# Side-chain swaps in a minibinder against a cupin domain

The target was a cupin domain from Actinomycetes.

Target sequence: MTILVEWPPGHPGLPPHRHSGPSFGYVMEGALRFELEREPERVVEAGGTFWEPGGDVIHHQDGNALSDAPTRFVVTMVCAPGQPMLTVVDEEELKERAHLRAPRPSEG

Starting binder sequence: SKPYIVMIGNPKALLDYGPAGRELIALVLAYNPEVETEEDARRYLMREFGFTEEEADEAIRKAREEGYLKDGRFSFTPQ

A model of the two together, with the target as the first chain:
């Protein structure tokens, strides 16, 4: 399944979530904040790509890195029938797994 | 501008994915500036997802049952 997403300037993206299968992305315009559990946040600029393995890995950040322009990106999510494509991670689990999050040097 | 999400490809295939498909439907409807009411959602599903009237009505009823639709507003996190 493929979606096109546009975040207005400064939009924080979706809440922390999981995908049951791998996802593949391409940034069309702007700059995307991209952070997976166990990995530091990075910024993916237009023309750049990203991917995530899915499974139990938490996707912590997919917001717009720009404060003055929109960010547009496409994502292809691969999911077996009967498996969740996207699942929001609740606050309790986020607290339990917080130690797996990489240090965040630019939290703002 | 407003945040938005649109499906690319064959969004009618979401009907074959059970709960996962309904999650993604809710995500797209929650992040769609054209969708302000249930009737907007119904029209959008029929036009853009290729749903029949019955399929769109069922999707909306399921969204309400599963907590994705409350007080006329879509959310992709169940309430």
């Amino acid at each position: 399944m493929t979606i096109l997403v546009e975040w207005p300037p400064g939009h924080p993206g979706l809440p922390p979530h999981r995908h049951s299968g791998p996802s593949f992305g391409y940034v069309m315009e702007g700059a995307l904040r991209f952070e997976l559990e166990r990995e530091p946040e990075r910024v993916v600029e237009a023309g750049g790509t990203f991917w995530e393995p899915g499974g139990d890995v938490i996707h912590h950040q997919d917001g717009n890195a720009l404060s003055d322009a929109p960010t547009r990106f496409v994502v292809t999510m691969v999911c077996a029938p009967g498996q969740p494509m996207l699942t929001v991670v609740d606050e309790e689990e986020l607290k339990e797994r917080a130690h797996l999050r990489a240090p965040r040097p630019s939290e703002g | 501008s407003k945040p938005y999400i649109v499906m690319i490809g064959n969004p009618k295939a979401l009907l074959d994915y059970g709960p996962a498909g309904r999650e993604l439907i809710a995500l797209v409807l929650a992040y769609n500036p054209e969708v302000e009411t249930e009737e907007d959602a119904r029209r959008y599903l029929m036009r853009e997802f290729g749903f029949t009237e019955e399929e769109a009505d069922e999707a909306i009823r399921k969204a309400r049952e599963e907590g994705y639709l409350k007080d006329g507003r879509f959310s992709f996190t169940p309430q």

All structures were modeled, and the effects on binding are predictions that have not been tested by experiment.

## 1. Leu24His

Given Leu24His, the variant was expected to fall short of the starting design in binding the target. Leu24, in the binder's second helix, lay against target Met1, Met77 and Met85. The histidine variant could not be placed reliably, so its contacts were unknown, but a polar ring probably suited this methionine patch poorly.

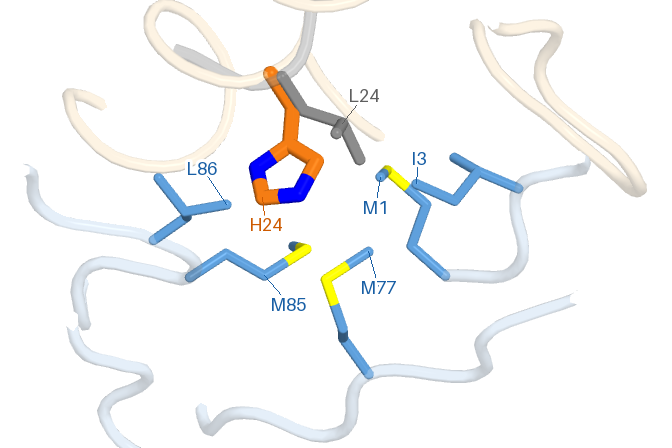
Leu24His near target Met1, Met77 and Met85, with the old side chain gray, the new one orange and target residues blue. Here and below, any dashes link polar atoms that lie close in one sampled model; a bond that most other predictions lack is treated as absent in the text.

## 2. Glu23Gln

Predicted affinity after Glu23Gln was greatly improved, and this variant became the working design. Glu23, in the second helix, had only grazed target residues Pro84 to Thr87. Gln23 hydrogen-bonded to the backbone of target Met85 and Leu86 and rested against Leu86. Binder Ala20 gained a backbone hydrogen bond with target Gln83, while binder Ile8 and Pro19 reached target Ile3 and Gly82, respectively. A neutral amide is easier to bury than a carboxylate, which may have let the helix settle closer.

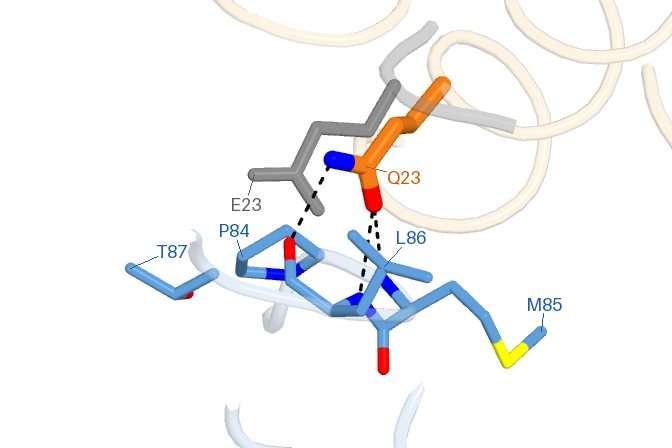
Glu23Gln beside target Pro84, Met85, Leu86 and Thr87.

## 3. Ile8His

With Ile8His, the binder was predicted to hold the target far less firmly, and the swap was dropped. Ile8, just past the binder's first strand, touched target Thr2, Ile3 and Leu4. Histidine kept the contact and backbone hydrogen bond with Thr2 but lost Ile3 and Leu4, suggesting that nonpolar packing mattered here.

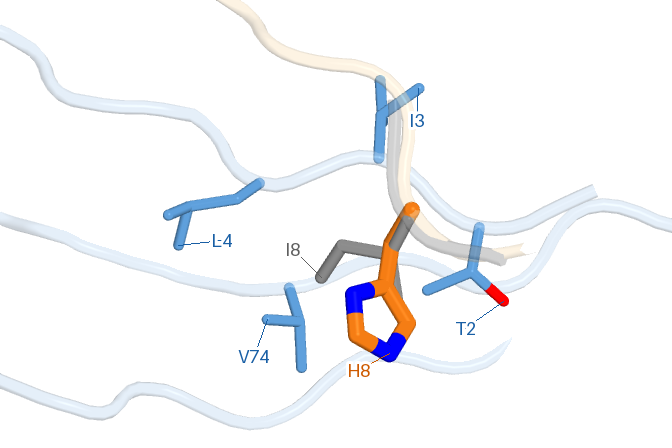
Ile8His with target Thr2, Ile3, Leu4 and Val74.

## 4. Phe76Val

Given Phe76Val, the variant was expected to bind less well than the working design, so Phe76 stayed. From a loop near the binder's C-terminus, its ring spanned target Leu14, Pro15, Leu86 and Val88. Valine reached only Leu86 and was apparently too small to cover this hydrophobic surface.

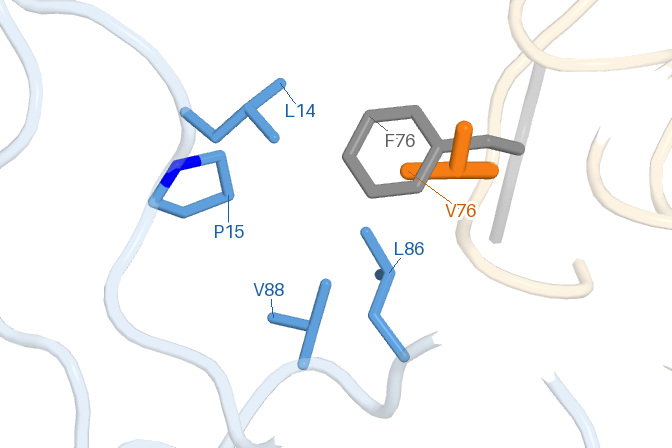
Phe76Val among target Leu14, Pro15, Leu86 and Val88.

## 5. Tyr4Ser

Computed affinity after Tyr4Ser was essentially unchanged, and the swap was not kept. Tyr4, in the first strand, lay against target Glu6 and hydrogen-bonded to Glu6 and Arg72. Serine retained only the backbone pairing with Glu6, while binder Ile5 gained contact with target Trp7. The tyrosine's contacts seemed dispensable, or were offset by that gain.

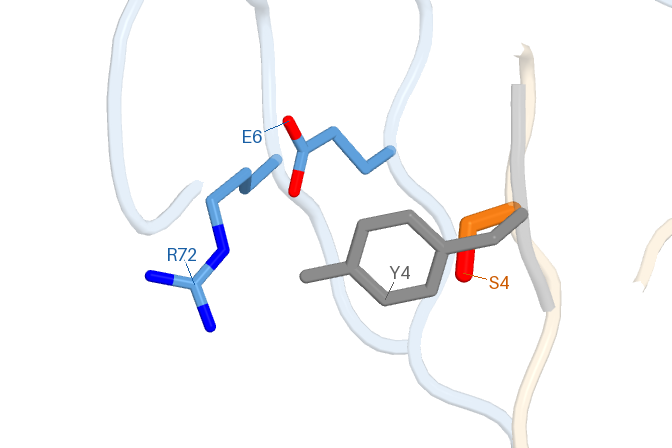
Tyr4Ser beside target Glu6 and Arg72.

## 6. Tyr17Leu

With Tyr17Leu, the modeled binder held the target about as firmly, and the working design stood. Both side chains reached from the first helix to target Met1, suggesting that this contact did not require an aromatic ring.

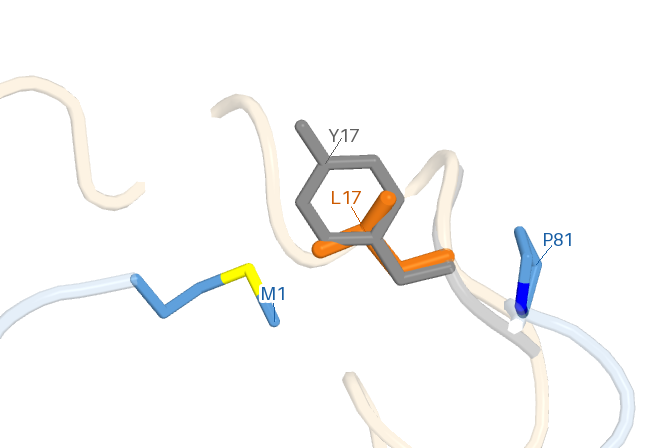
Tyr17Leu near target Met1 and Pro81.

## 7. Tyr4Arg + Leu14Ala

Given Tyr4Arg + Leu14Ala, the variant was expected to surpass the working design in binding, and both swaps were carried forward. Arg4 kept the backbone pairing with target Glu6 but none of tyrosine's other contacts. In the binder's first helix, Ala14 gave up leucine's contact with target Met1. Binder Ile5 gained target Trp7, although that had also happened in step 5 without net benefit. The contacts did not explain the improvement, and neither swap could be credited alone.

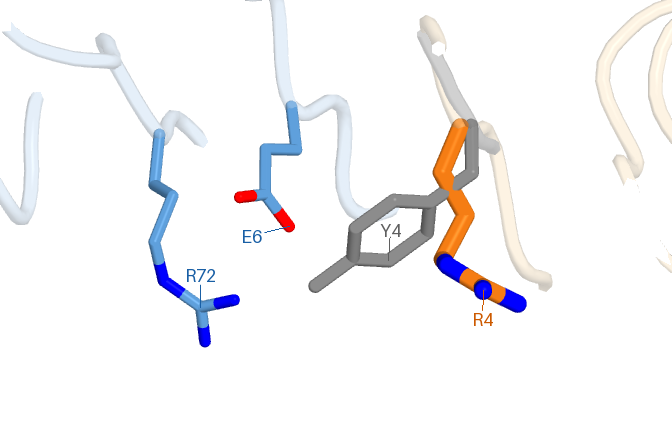
Tyr4Arg beside target Glu6 and Arg72.

## 8. Val6Trp

Predicted affinity after Val6Trp improved, and the swap joined the working design. Like valine, Trp6 in the first strand paired with the backbone of target Leu4 and leaned on that residue, but it also reached target Glu6. Broader coverage of the target strand by the indole plausibly outweighed a lost contact between binder Ile8 and target Ile3.

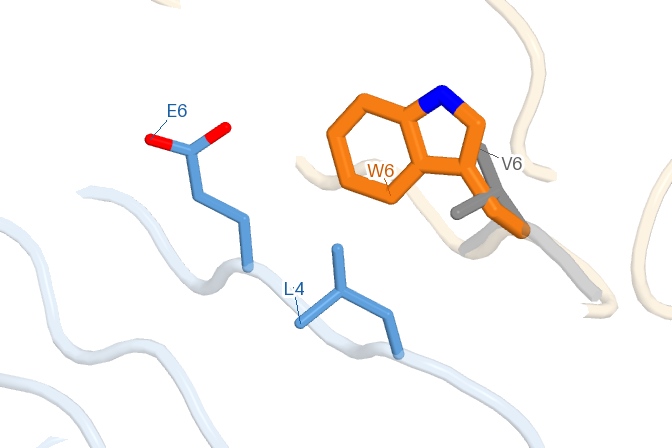
Val6Trp with target Leu4 and Glu6.

## 9. Phe76Tyr

With Phe76Tyr, the binder was predicted to hold the target about as firmly, and phenylalanine was retained. Tyrosine still met target Leu14 and Leu86, though no longer Pro15 or Val88. Set against valine in step 4, this suggested that an aromatic ring bridging the target leucines was sufficient.

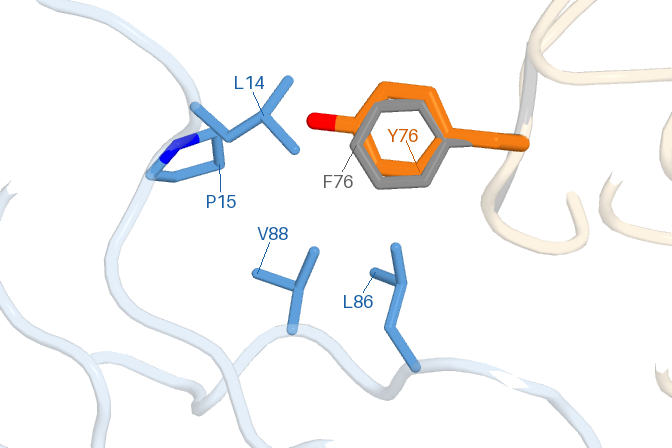
Phe76Tyr among target Leu14, Pro15, Leu86 and Val88.

## 10. Lys2Leu + Leu27Phe

Given Lys2Leu + Leu27Phe, the variant was expected to trail the working design in binding, and it was set aside. Binder loop position 2 only skimmed target Glu6 and Pro8 with either side chain. In the second helix, Leu27 had scarcely reached target Ile3, whereas Phe27 lay against target Ile3, Leu14 and Met85. Binder Ala20 gained target Pro84, but binder Ile5 lost target Trp7. The added bulk may have shifted the interface, although the swaps were not tested separately.

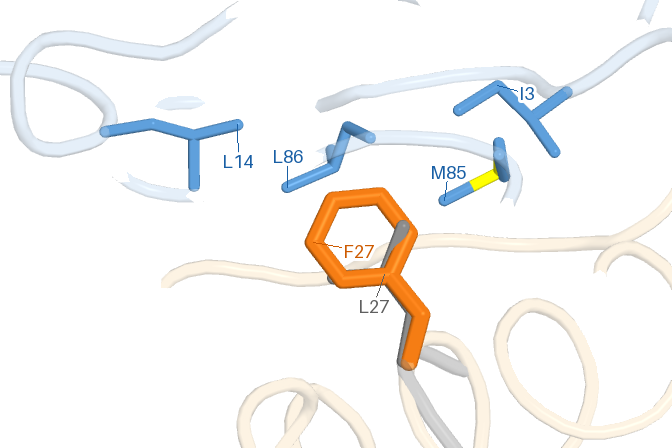
Leu27Phe near target Ile3, Leu14, Met85 and Leu86.

## 11. Pro3Asn

Computed affinity after Pro3Asn was reduced, so Pro3 stayed. Both residues touched target Trp7, Pro8 and His11 from the loop before the binder's first strand, leaving the decline unexplained by contacts. Proline's rigid, nonpolar ring may have steadied the loop or better suited the target rings.

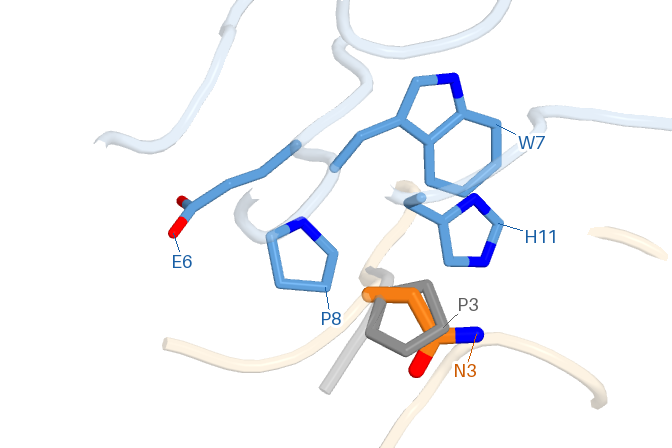
Pro3Asn beside target Trp7, Pro8 and His11.

## 12. Ile5His + Tyr17Ser

With Ile5His + Tyr17Ser, the modeled binder held the target less firmly, and neither swap was kept. Ile5, in the first strand, had covered target Ile3, Val5 and Trp7. Histidine lost Ile3, which binder Ile8 picked up, and Ser17 hardly reached target Met1. Both swaps put polar groups where hydrophobic contact had been, so either could have contributed.

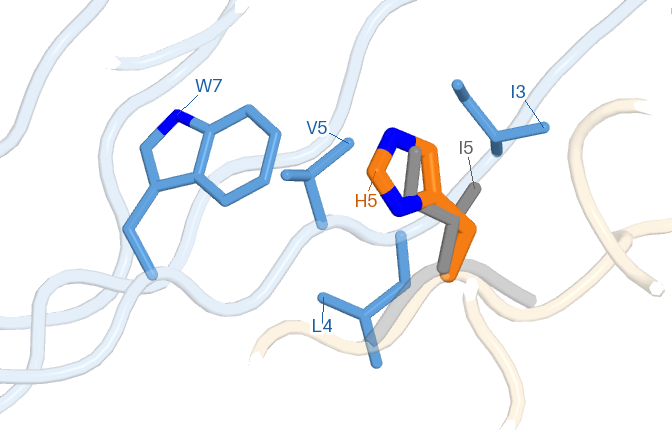
Ile5His with target Ile3, Val5 and Trp7.

## 13. Ile5Ala + Phe76Leu

Given Ile5Ala + Phe76Leu, the variant was expected to fall far short of the working design in binding, and it was discarded. Ala5 surrendered isoleucine's packing and merely brushed target Leu4 and Val5. Leu76 kept target Leu86 but lost Leu14, Pro15 and Val88. New contacts from binder Ile8, Ala20 and Gln23 apparently could not compensate for shrinking both hydrophobic side chains, whose separate costs were unknown.

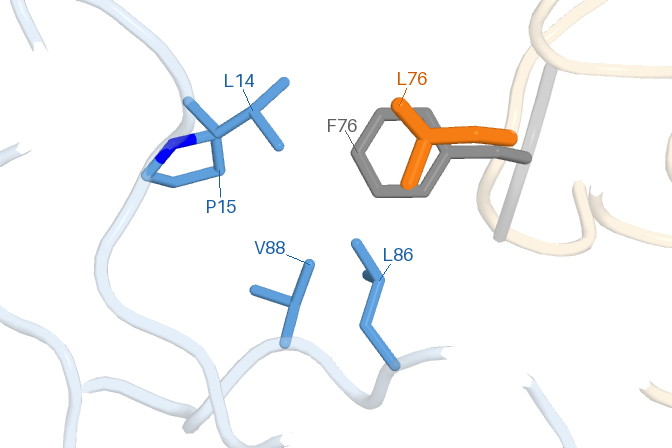
Phe76Leu among target Leu14, Pro15, Leu86 and Val88.

## 14. Pro19Asp

Predicted affinity after Pro19Asp was about the same, and the working design stood. Near the start of the second helix, aspartate touched target Gly82 just as proline had, suggesting a peripheral site that tolerated charge.

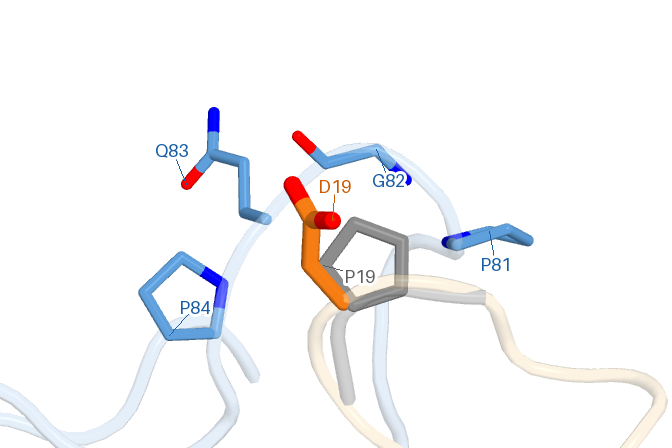
Pro19Asp near target Pro81, Gly82, Gln83 and Pro84.

## 15. Ile8Gln + Gly21Phe

With Ile8Gln + Gly21Phe, the binder was predicted to hold the target less firmly, and both swaps were dropped. Gln8 preserved the backbone bond to target Thr2 and the contacts with Thr2 and Leu4, and added Ile3. Phe21, in the second helix, settled against target Met1, which glycine had only grazed. These gains did not account for the decline; a polar residue at position 8, as in step 3, or crowding at position 21 might have caused it.

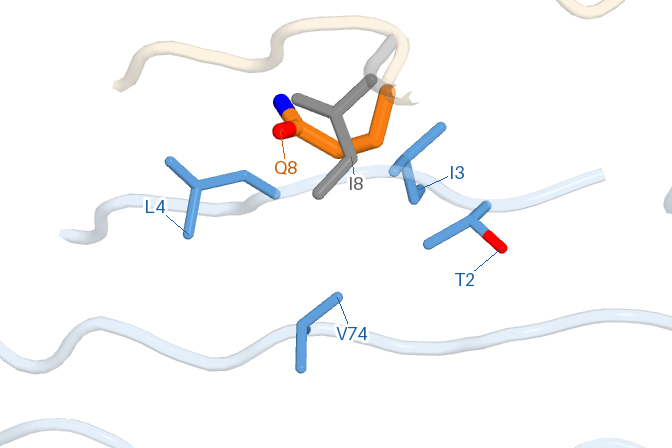
Ile8Gln with target Thr2, Ile3, Leu4 and Val74.

## 16. Pro3Ser + Gln23Glu

Given Pro3Ser + Gln23Glu, the variant was expected to bind far less well than the working design, and it was not kept. Ser3 retained target Trp7 but lost Pro8 and His11. Glu23 still hydrogen-bonded to the backbone of target Met85 and Leu86 and touched both, yet binder Ala20 lost its bond to target Gln83. Together with step 2, this suggested that glutamine's advantage lay in its neutrality and the seating of the helix, although Ser3 may have shared in the loss.

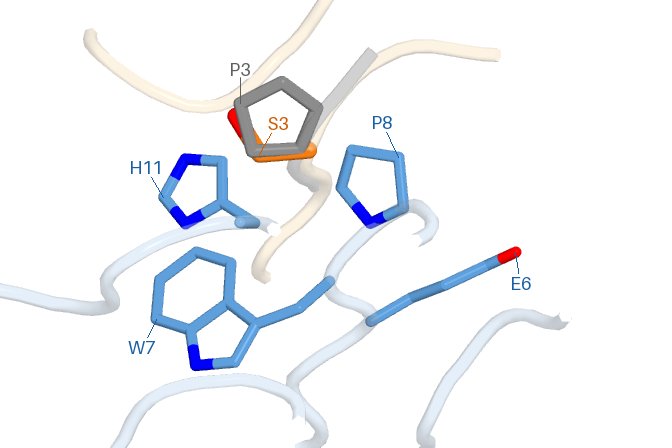
Pro3Ser beside target Trp7, Pro8 and His11.

## 17. Pro19His

Computed affinity after Pro19His was essentially unchanged, so proline remained. Histidine exchanged the contact with target Gly82 for Gln83 and Pro84 in the same loop, again suggesting a permissive position.

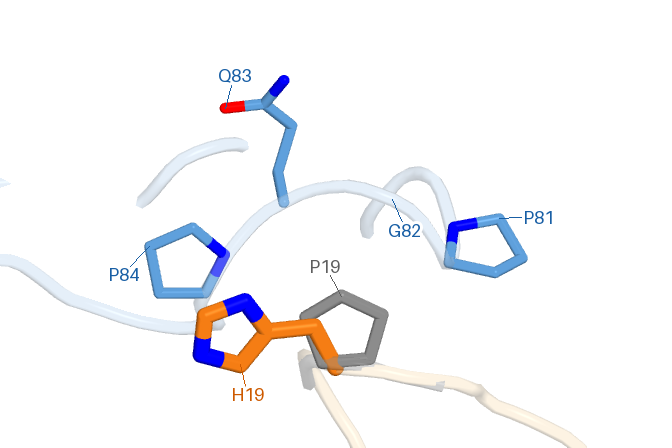
Pro19His near target Pro81, Gly82, Gln83 and Pro84.

## The best design and what the predictions favored

The best design, from step 8, carried Tyr4Arg + Val6Trp + Leu14Ala + Glu23Gln. It was predicted to bind far better than the start, and its interface was modeled with confidence.

Final binder sequence: SKPRIWMIGNPKAALDYGPAGRQLIALVLAYNPEVETEEDARRYLMREFGFTEEEADEAIRKAREEGYLKDGRFSFTPQ

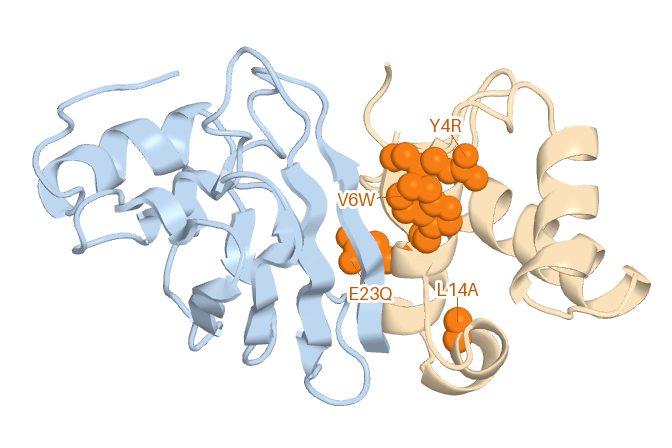
The final complex, with the target pale blue, the binder pale orange and side chains that differ from the start as orange spheres.

The predictions favored a binder whose positions 4, 6 and 8 paired backbone to backbone with target Glu6, Leu4 and Thr2. Along this stretch they preferred proline at position 3, the broad ring of tryptophan at 6, and isoleucine at 8 and probably at 5, which was changed only alongside other swaps.

Elsewhere, they favored neutral Gln23 against the backbone of target Met85 and Leu86, with binder Ala20 bonded to target Gln83. They also favored hydrophobic Leu24 against the target methionines and an aromatic ring at binder position 76 spanning target Leu14 and Leu86. Binder positions 4 and 19 tolerated varied side chains, and 17 accepted leucine.

The changes to avoid, by these predictions, were polar residues at the hydrophobic contacts, a smaller aliphatic side chain at 76 and a negative charge at 23. Phenylalanine at 21 or 27 added contacts but appeared only in paired swaps that lowered predicted affinity, so extra contact alone was no assurance of a better design.